Mutating a minibinder against a bacterial VOC domain-containing protein

The binder covers a patch of strands, loops and a little helix on its target, a bacterial VOC domain-containing protein. This surface includes an aspartate-rich stretch next to a tyrosine, a run of glycines flanked by arginines, and the aspartate and isoleucine that end the chain shown. The binder is an 87-residue miniprotein that faces the patch with its first two helices. All structures and outcomes here are computed, and none comes from an assay.

Target sequence: MPLSDFEVRASIAVSDIQRAVAFYEGILGLPALQSGPSATIADGSRIYGSGGKPALNVYQSSTAGQSSATLATWYVDDIDAVVDELTAAGVTFARYDDLVHDVKGITARAGGGRIAWFQDPDGNTFAVEADI

Starting binder sequence: NPKYIFAAQRLLRRHVDANPNDEELLKLKAEFRDAYIEAKADPEKLKQANEVAAKYAKDFKEAEDDLEKAKEVLKKLLAELRAVLAQ

Each mutant is made from the parent, meaning the best design so far, and is compared with it. Mutations are always in the binder.

1. Phenylalanine 6 goes to arginine. In helix 1, Phe6 rests against the target's Asp77, Asp78 and Ile132. Predicted binding is greatly weakened relative to the parent. The mutant cannot be placed reliably on the target. A positive charge might seem suited to the aspartates, but it apparently cannot make up for the packing of the ring.

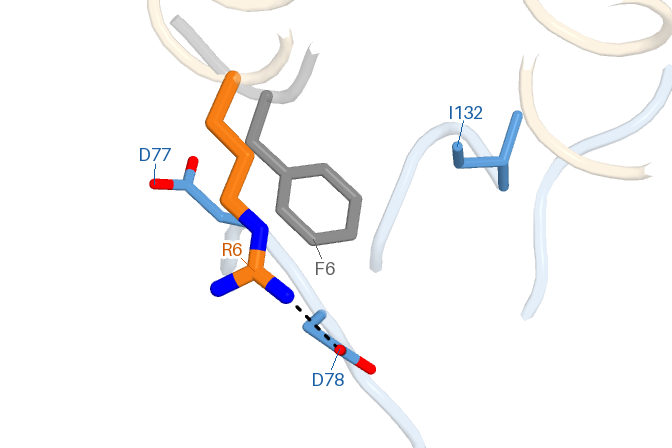
Phenylalanine 6 to arginine, with the old side chain gray, the new one orange and the target's Asp77, Asp78 and Ile132 blue. The close-ups each come from a single predicted structure, whose polar contacts are dashed; the description keeps to bonds found in a majority of the models.

2. Arginine 10 goes to glutamine. Arg10, in helix 1, lies against the target's Asp77 and forms a salt bridge with it. In the prediction, this mutant looks like a step backward. Its position on the target is uncertain, and the likely cause is the loss of a positive charge beside an acidic loop.

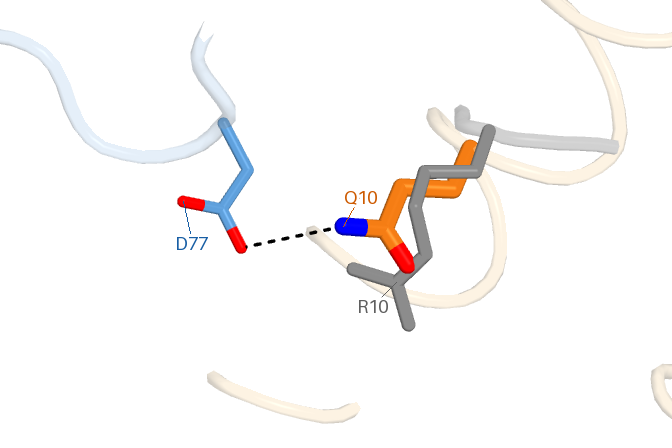
Arginine 10 to glutamine, beside the target's Asp77.

3. This mutant combines phenylalanine 6 to tyrosine, arginine 33 to histidine and lysine 40 to aspartate. Phe6 touches the target's Asp77, Asp78 and Ile132. From helix 2, Arg33 meets the target's Gly112 and Ile132, while Lys40 pairs with its Asp80 and lies near its Arg114. Applied to the parent, the set is predicted to strongly disfavor binding. No dependable complex emerges. Asp40 could repel the target's Asp80, but the three effects cannot be separated.

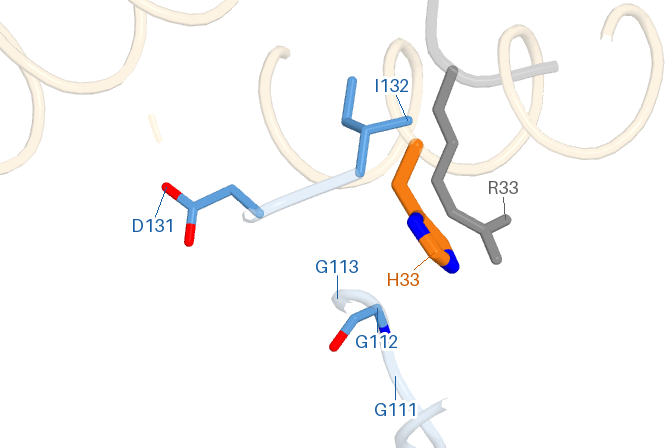
Arginine 33 to histidine, near the target's Gly111 to Gly113, Asp131 and Ile132.

4. Arginine 13 goes to asparagine. Arg13, in helix 1, leans on the target's Tyr75 and makes a salt bridge to its Asp131. The mutant is expected to bind much less tightly than the parent. Its binding mode is unresolved. Asparagine is short and neutral, so it probably gives up both the reach to the tyrosine and the ion pair.

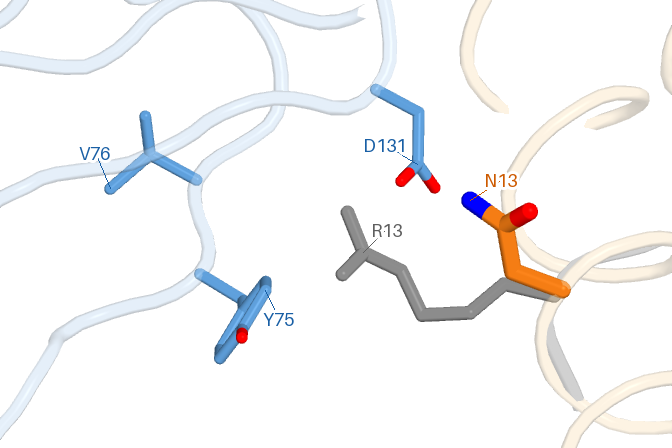
Arginine 13 to asparagine, overlaid on the parent's pose with the target's Tyr75, Val76 and Asp131.

5. Glutamine 9 goes to methionine. Gln9, in helix 1, hydrogen-bonds to the target's Asp131 and touches both that residue and Ile132. Judged against the parent, the modelled hold on the target is neither firmer nor looser. Met9 keeps the packing without the hydrogen bond, so nonpolar contact may offset the loss in this setting. The parent stays as it is.

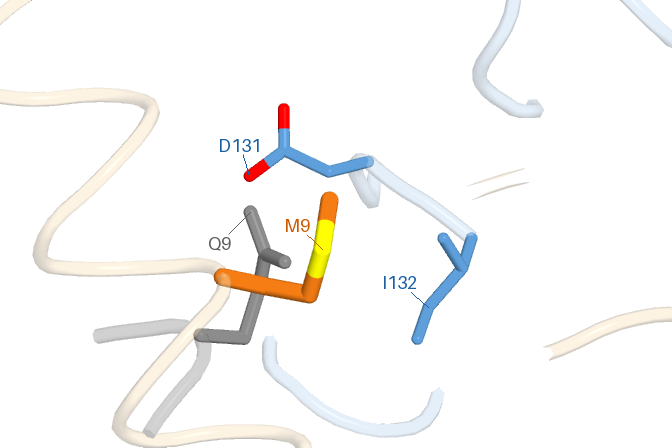
Glutamine 9 to methionine, beside the target's Asp131 and Ile132.

6. Phenylalanine 6 goes to lysine and tyrosine 36 to methionine. Both rings touch the target's Ile132, Tyr36 from helix 2, and Phe6 also meets the target's Asp77 and Asp78. The mutant probably binds far worse, going by the prediction. It finds no convincing placement. Losing the aromatic cover around Ile132 is a plausible cause, though neither mutation is tested alone.

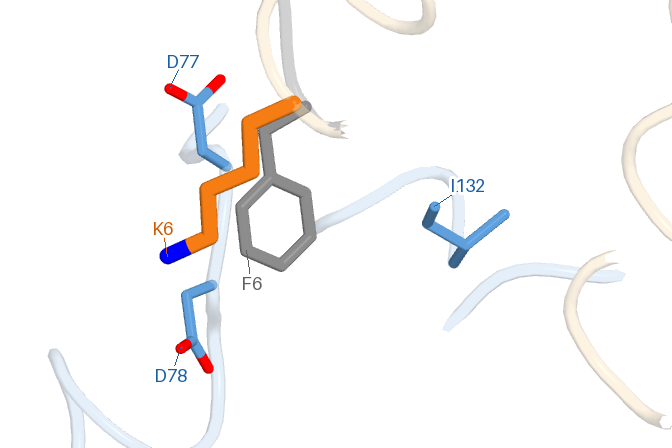
Phenylalanine 6 to lysine, overlaid on the parent's pose with the target's Asp77, Asp78 and Ile132.

7. The mutations are phenylalanine 6 to lysine, arginine 13 to glutamine and arginine 33 to tyrosine. On the target, Phe6 contacts Asp77, Asp78 and Ile132, Arg13 contacts Tyr75 and Asp131, and Arg33 contacts Gly112 and Ile132. Computed binding is sharply weakened relative to the parent. The new contacts cannot be trusted, but the result fits the earlier losses from changing Phe6 or Arg13 singly.

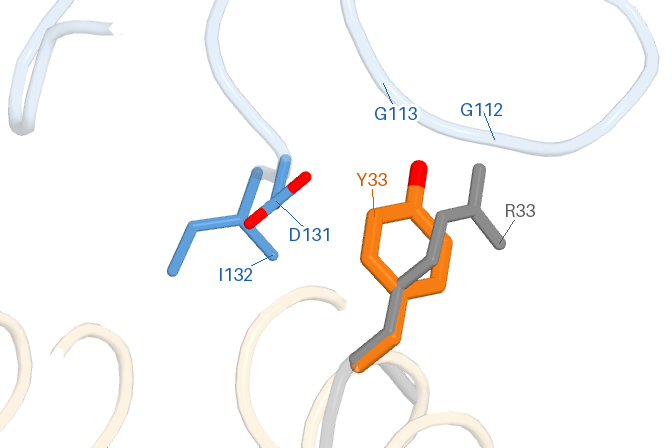
Arginine 33 to tyrosine, overlaid on the parent's pose with the target's Gly112, Gly113, Asp131 and Ile132.

8. Arginine 33 goes to leucine. Arg33 reaches from helix 2 to the target's Gly112 and Ile132. As modelled, the mutant looks like a setback. It has no well-defined docking position. The target's glycine loop offers mostly backbone, which likely suits a long hydrogen-bond donor better than a shorter, nonpolar branch.

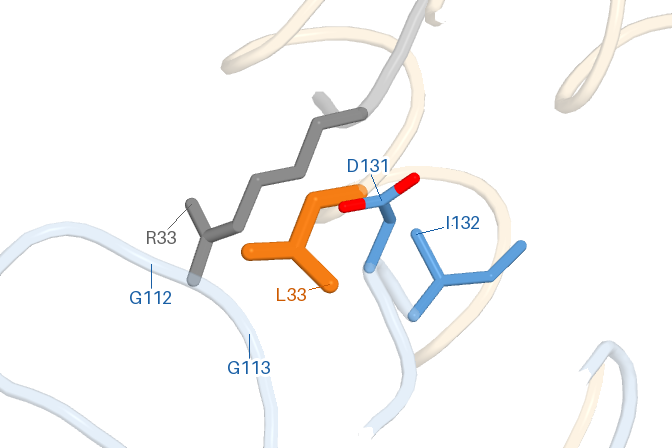
Arginine 33 to leucine, near the target's Gly112, Gly113, Asp131 and Ile132.

9. Glutamine 9 goes to phenylalanine, alanine 35 to serine and alanine 41 to glutamate. Gln9 touches the target's Asp131 and Ile132, with a hydrogen bond to the former, while the two helix 2 alanines make no lasting target contact. Applied to the parent, the combination favors predicted binding. Phe9 lies against Ile132, and Ser35 and Glu41 remain without steady partners. The ring may suit the nonpolar isoleucine, but no single mutation can take the credit. All three pass into the new parent.

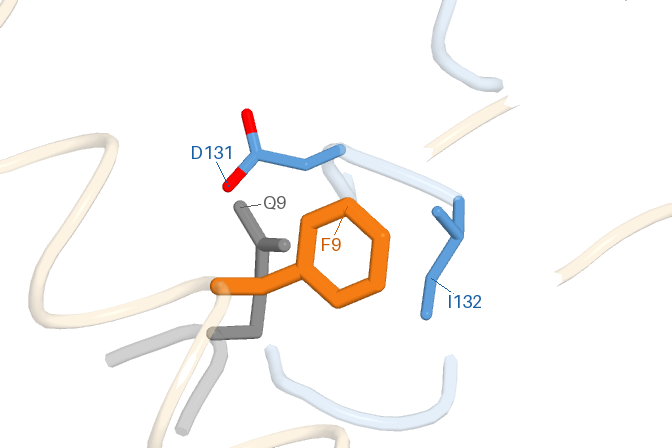
Glutamine 9 to phenylalanine, beside the target's Asp131 and Ile132.

10. Phenylalanine 9 goes to lysine. Phe9 sits against the target's Ile132. By prediction, the mutant should bind far less tightly than the parent. No reliable arrangement of the two chains appears. Despite the nearby aspartates, a charged group may be costly to bury against the isoleucine.

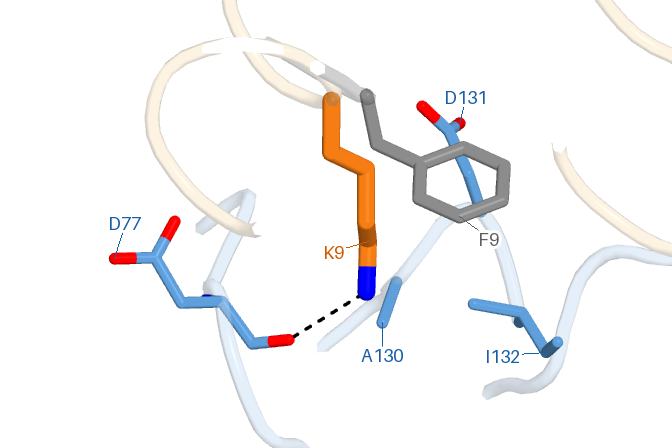
Phenylalanine 9 to lysine, among the target's Asp77, Ala130, Asp131 and Ile132.

11. This mutant carries phenylalanine 6 to leucine, arginine 10 to glutamine and arginine 33 to glutamate. On the target, Phe6 covers Asp77, Asp78 and Ile132, Arg10 pairs with Asp77, and Arg33 rests on Gly112. Against the parent, its computed hold is much looser. Where it would sit is unclear. Removing a ring while making the binder more negative probably suits this acidic surface poorly, though each mutation's share is unknown.

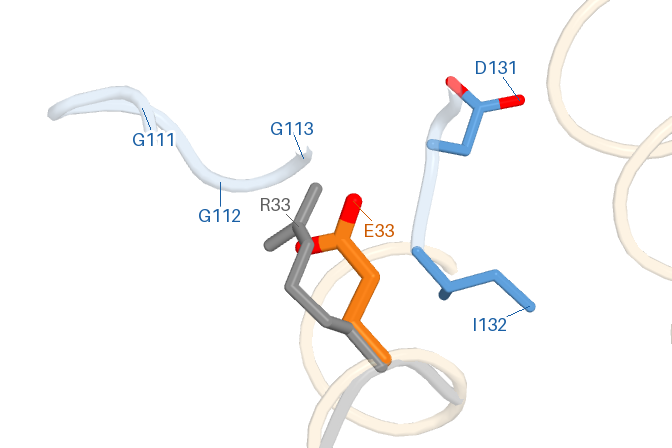
Arginine 33 to glutamate, overlaid on the parent's pose with the target's Gly111 to Gly113, Asp131 and Ile132.

12. Phenylalanine 6 goes to histidine. Phe6 spans the target's Asp77, Asp78 and Ile132. The mutant probably binds worse, according to the model. His6 still touches the aspartates but loses Ile132, which suggests that the larger, less polar phenyl ring is useful because it links the acidic loop to the isoleucine.

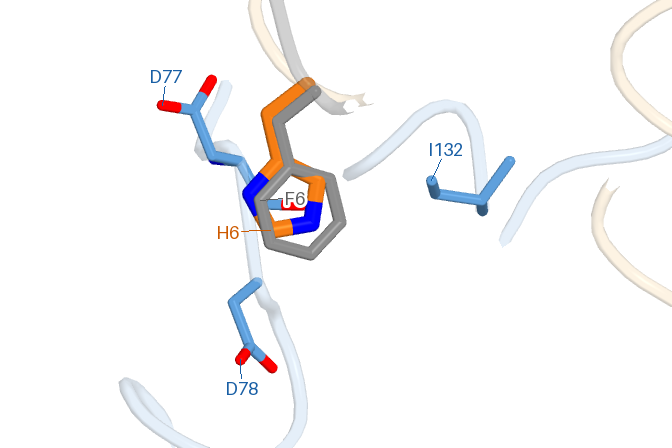
Phenylalanine 6 to histidine, with the target's Asp77, Asp78 and Ile132.

13. Phenylalanine 6 goes to isoleucine, phenylalanine 9 to glutamate and arginine 33 to proline. Both rings meet the target's Ile132, Phe6 also meets its Asp77 and Asp78, and Arg33 touches its Gly112. Predicted binding falls far below the parent's. The complex is too uncertain to read. Lost ring packing, an acid near the target's aspartates and a proline within helix 2 could each contribute.

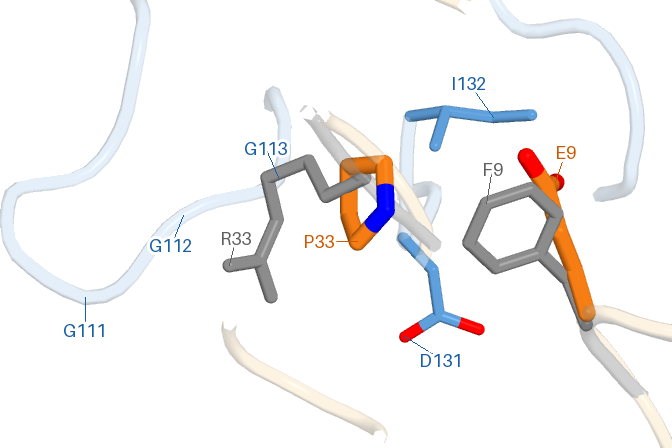
Arginine 33 to proline and phenylalanine 9 to glutamate, overlaid on the parent's pose with the target's Gly111 to Gly113, Asp131 and Ile132.

14. Asparagine 1 goes to serine and lysine 29 to arginine. Asn1, in the opening loop, has no steady target contact, and Lys29 in helix 2 only grazes the target's Asp131. In the model, this mutant looks like an improvement. Ser1 still lacks a partner, Arg29 just brushes the target's Gly111, and the binder's Phe9 gains contact with Asp131. These small changes do not clearly explain the gain or assign it to either mutation. Both are carried forward.

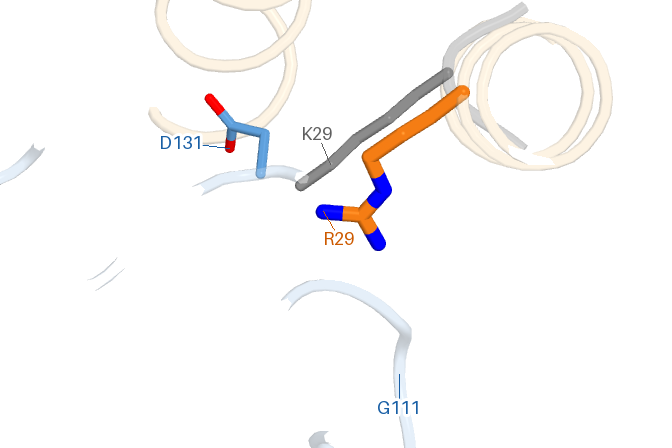
Lysine 29 to arginine, near the target's Gly111 and Asp131.

15. Arginine 13 goes to leucine and isoleucine 37 to tryptophan. Arg13 lies along the target's Tyr75 and forms a salt bridge to its Asp131, while Ile37 in helix 2 touches its Ile132. Applied to the parent, the pair heavily disfavors modelled binding. No credible bound position results. The lost salt bridge is a likely factor, as with asparagine here, and the bulky tryptophan may also crowd the interface.

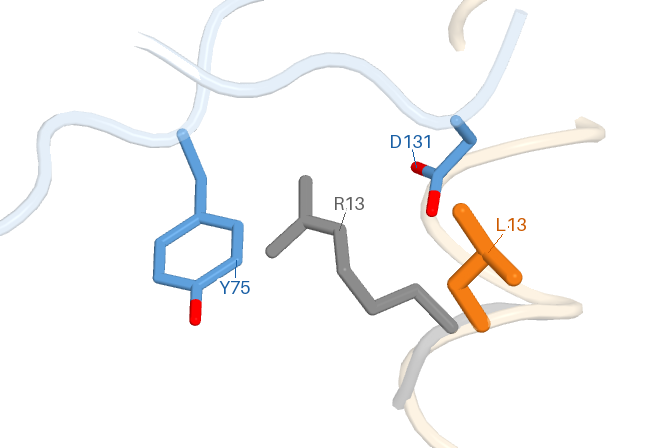
Arginine 13 to leucine, overlaid on the parent's pose with the target's Tyr75 and Asp131.

16. Phenylalanine 9 goes to methionine. Phe9 now touches both Asp131 and Ile132 of the target. The mutant is expected to bind less tightly than the parent. Met9 keeps the same neighbors, so the contacts do not explain the drop. Perhaps a flexible chain, with no hydrogen bond to anchor it, sits less securely than a ring.

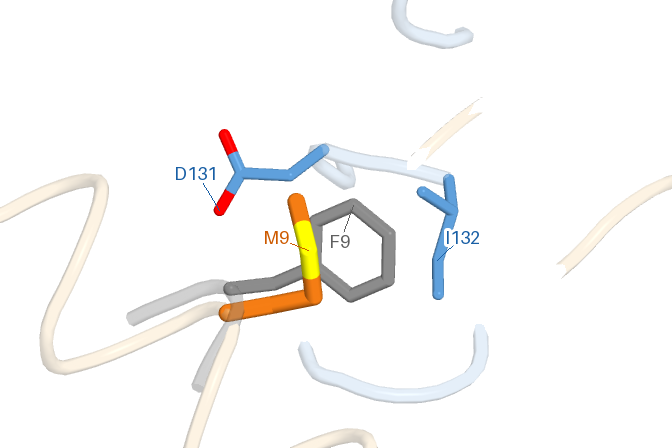
Phenylalanine 9 to methionine, beside the target's Asp131 and Ile132.

17. Phenylalanine 9 goes to glutamine, the starting residue. Phe9 rests against the target's Asp131 and Ile132. Judged against the parent, the predicted hold is much firmer. The binder shifts, and Gln9 keeps that packing while hydrogen-bonding to the target's backbone at Asp77, Asp131 and Ile132. The binder's arginines also gain bonds to target backbone, Arg13 at Val76 and Arg29 at Gly111 and Gly112. Arg33 gives up its backbone bonds to the target's Gly111 and Asp131, and Lys40 is no longer close to the target's like-charged Arg114. The new network likely drives the gain and may depend on the mutations acquired since the start, when Gln9 lacks these backbone bonds. This mutant becomes the parent.

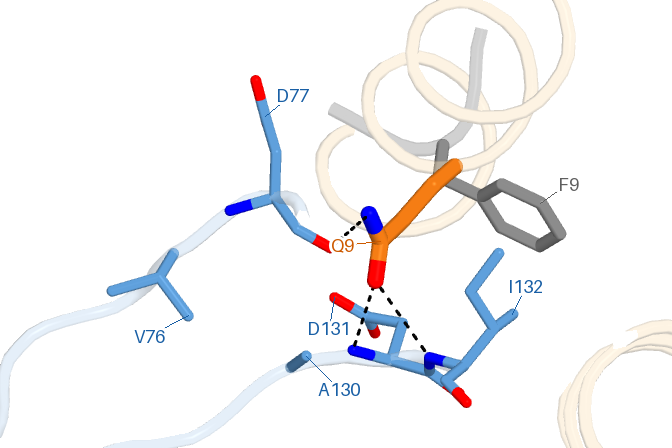
Phenylalanine 9 to glutamine, among the target's Val76, Asp77, Ala130, Asp131 and Ile132.

18. Arginine 10 goes to lysine. Arg10 forms a salt bridge with the target's Asp77. The mutant probably binds about equally, as computed. Lys10 makes only glancing contact with Asp77. Since neutral glutamine does worse in an earlier parent, a nearby positive charge may matter more than a close ion pair. The parent keeps Arg10.

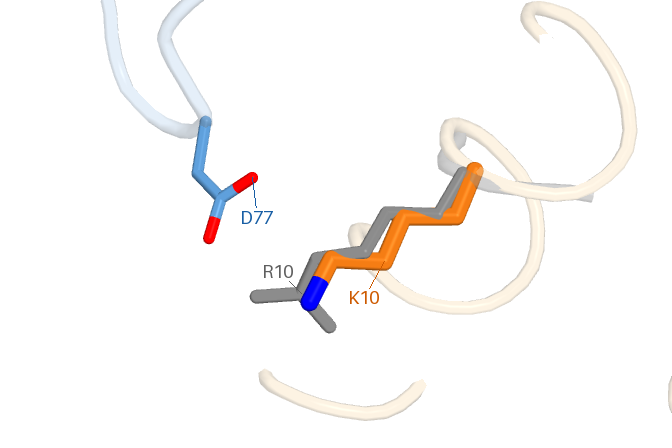
Arginine 10 to lysine, beside the target's Asp77.

The best design overall is mutant 17, which is predicted to bind far better than the start and has a confidently modelled interface. It carries asparagine 1 to serine, lysine 29 to arginine, alanine 35 to serine and alanine 41 to glutamate, with position 9 back at glutamine.

Final binder sequence: SPKYIFAAQRLLRRHVDANPNDEELLKLRAEFRDSYIEAKEDPEKLKQANEVAAKYAKDFKEAEDDLEKAKEVLKKLLAELRAVLAQ

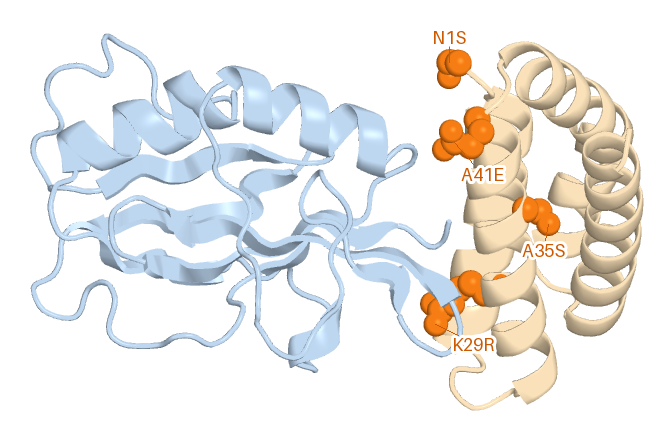
The whole final complex, with the target pale blue, the binder pale orange and the side chains that differ from the start as orange spheres.

The predictions favor a binder that surrounds the target's Ile132 with aromatic rings, meets its aspartates with positive charges and hydrogen-bonds to its loop backbone. On helix 1, that means phenylalanine at 6, arginine or lysine at 10 for the target's Asp77, and arginine at 13 for its Tyr75 and Asp131. Position 9 depends on context: methionine matches glutamine at the start, but in the final background glutamine is well ahead of phenylalanine, and methionine trails both.

On helix 2, the favored design uses Arg29 to engage the target's Gly111, Gly112 and Asp131, and Arg33 to bond to the target's backbone at Arg109 and Gly113. Phe32 and Tyr36 flank the target's Ile132, Ile37 rests on its Arg114, and Lys40 pairs with its Asp80. Of these binder positions only 33 is mutated alone, so the separate roles of the others are inferred from the structure.

The predictions argue against arginine or histidine at 6, lysine at 9, and trading the arginines at 10, 13 or 33 for shorter, neutral side chains. Acids on the binding face and proline in helix 2 also look unfavorable, though they appear only in combinations. Even on this acidic surface, positive charge is favored only at particular positions, and not at 6 or 9, where the binder packs against the target's Ile132.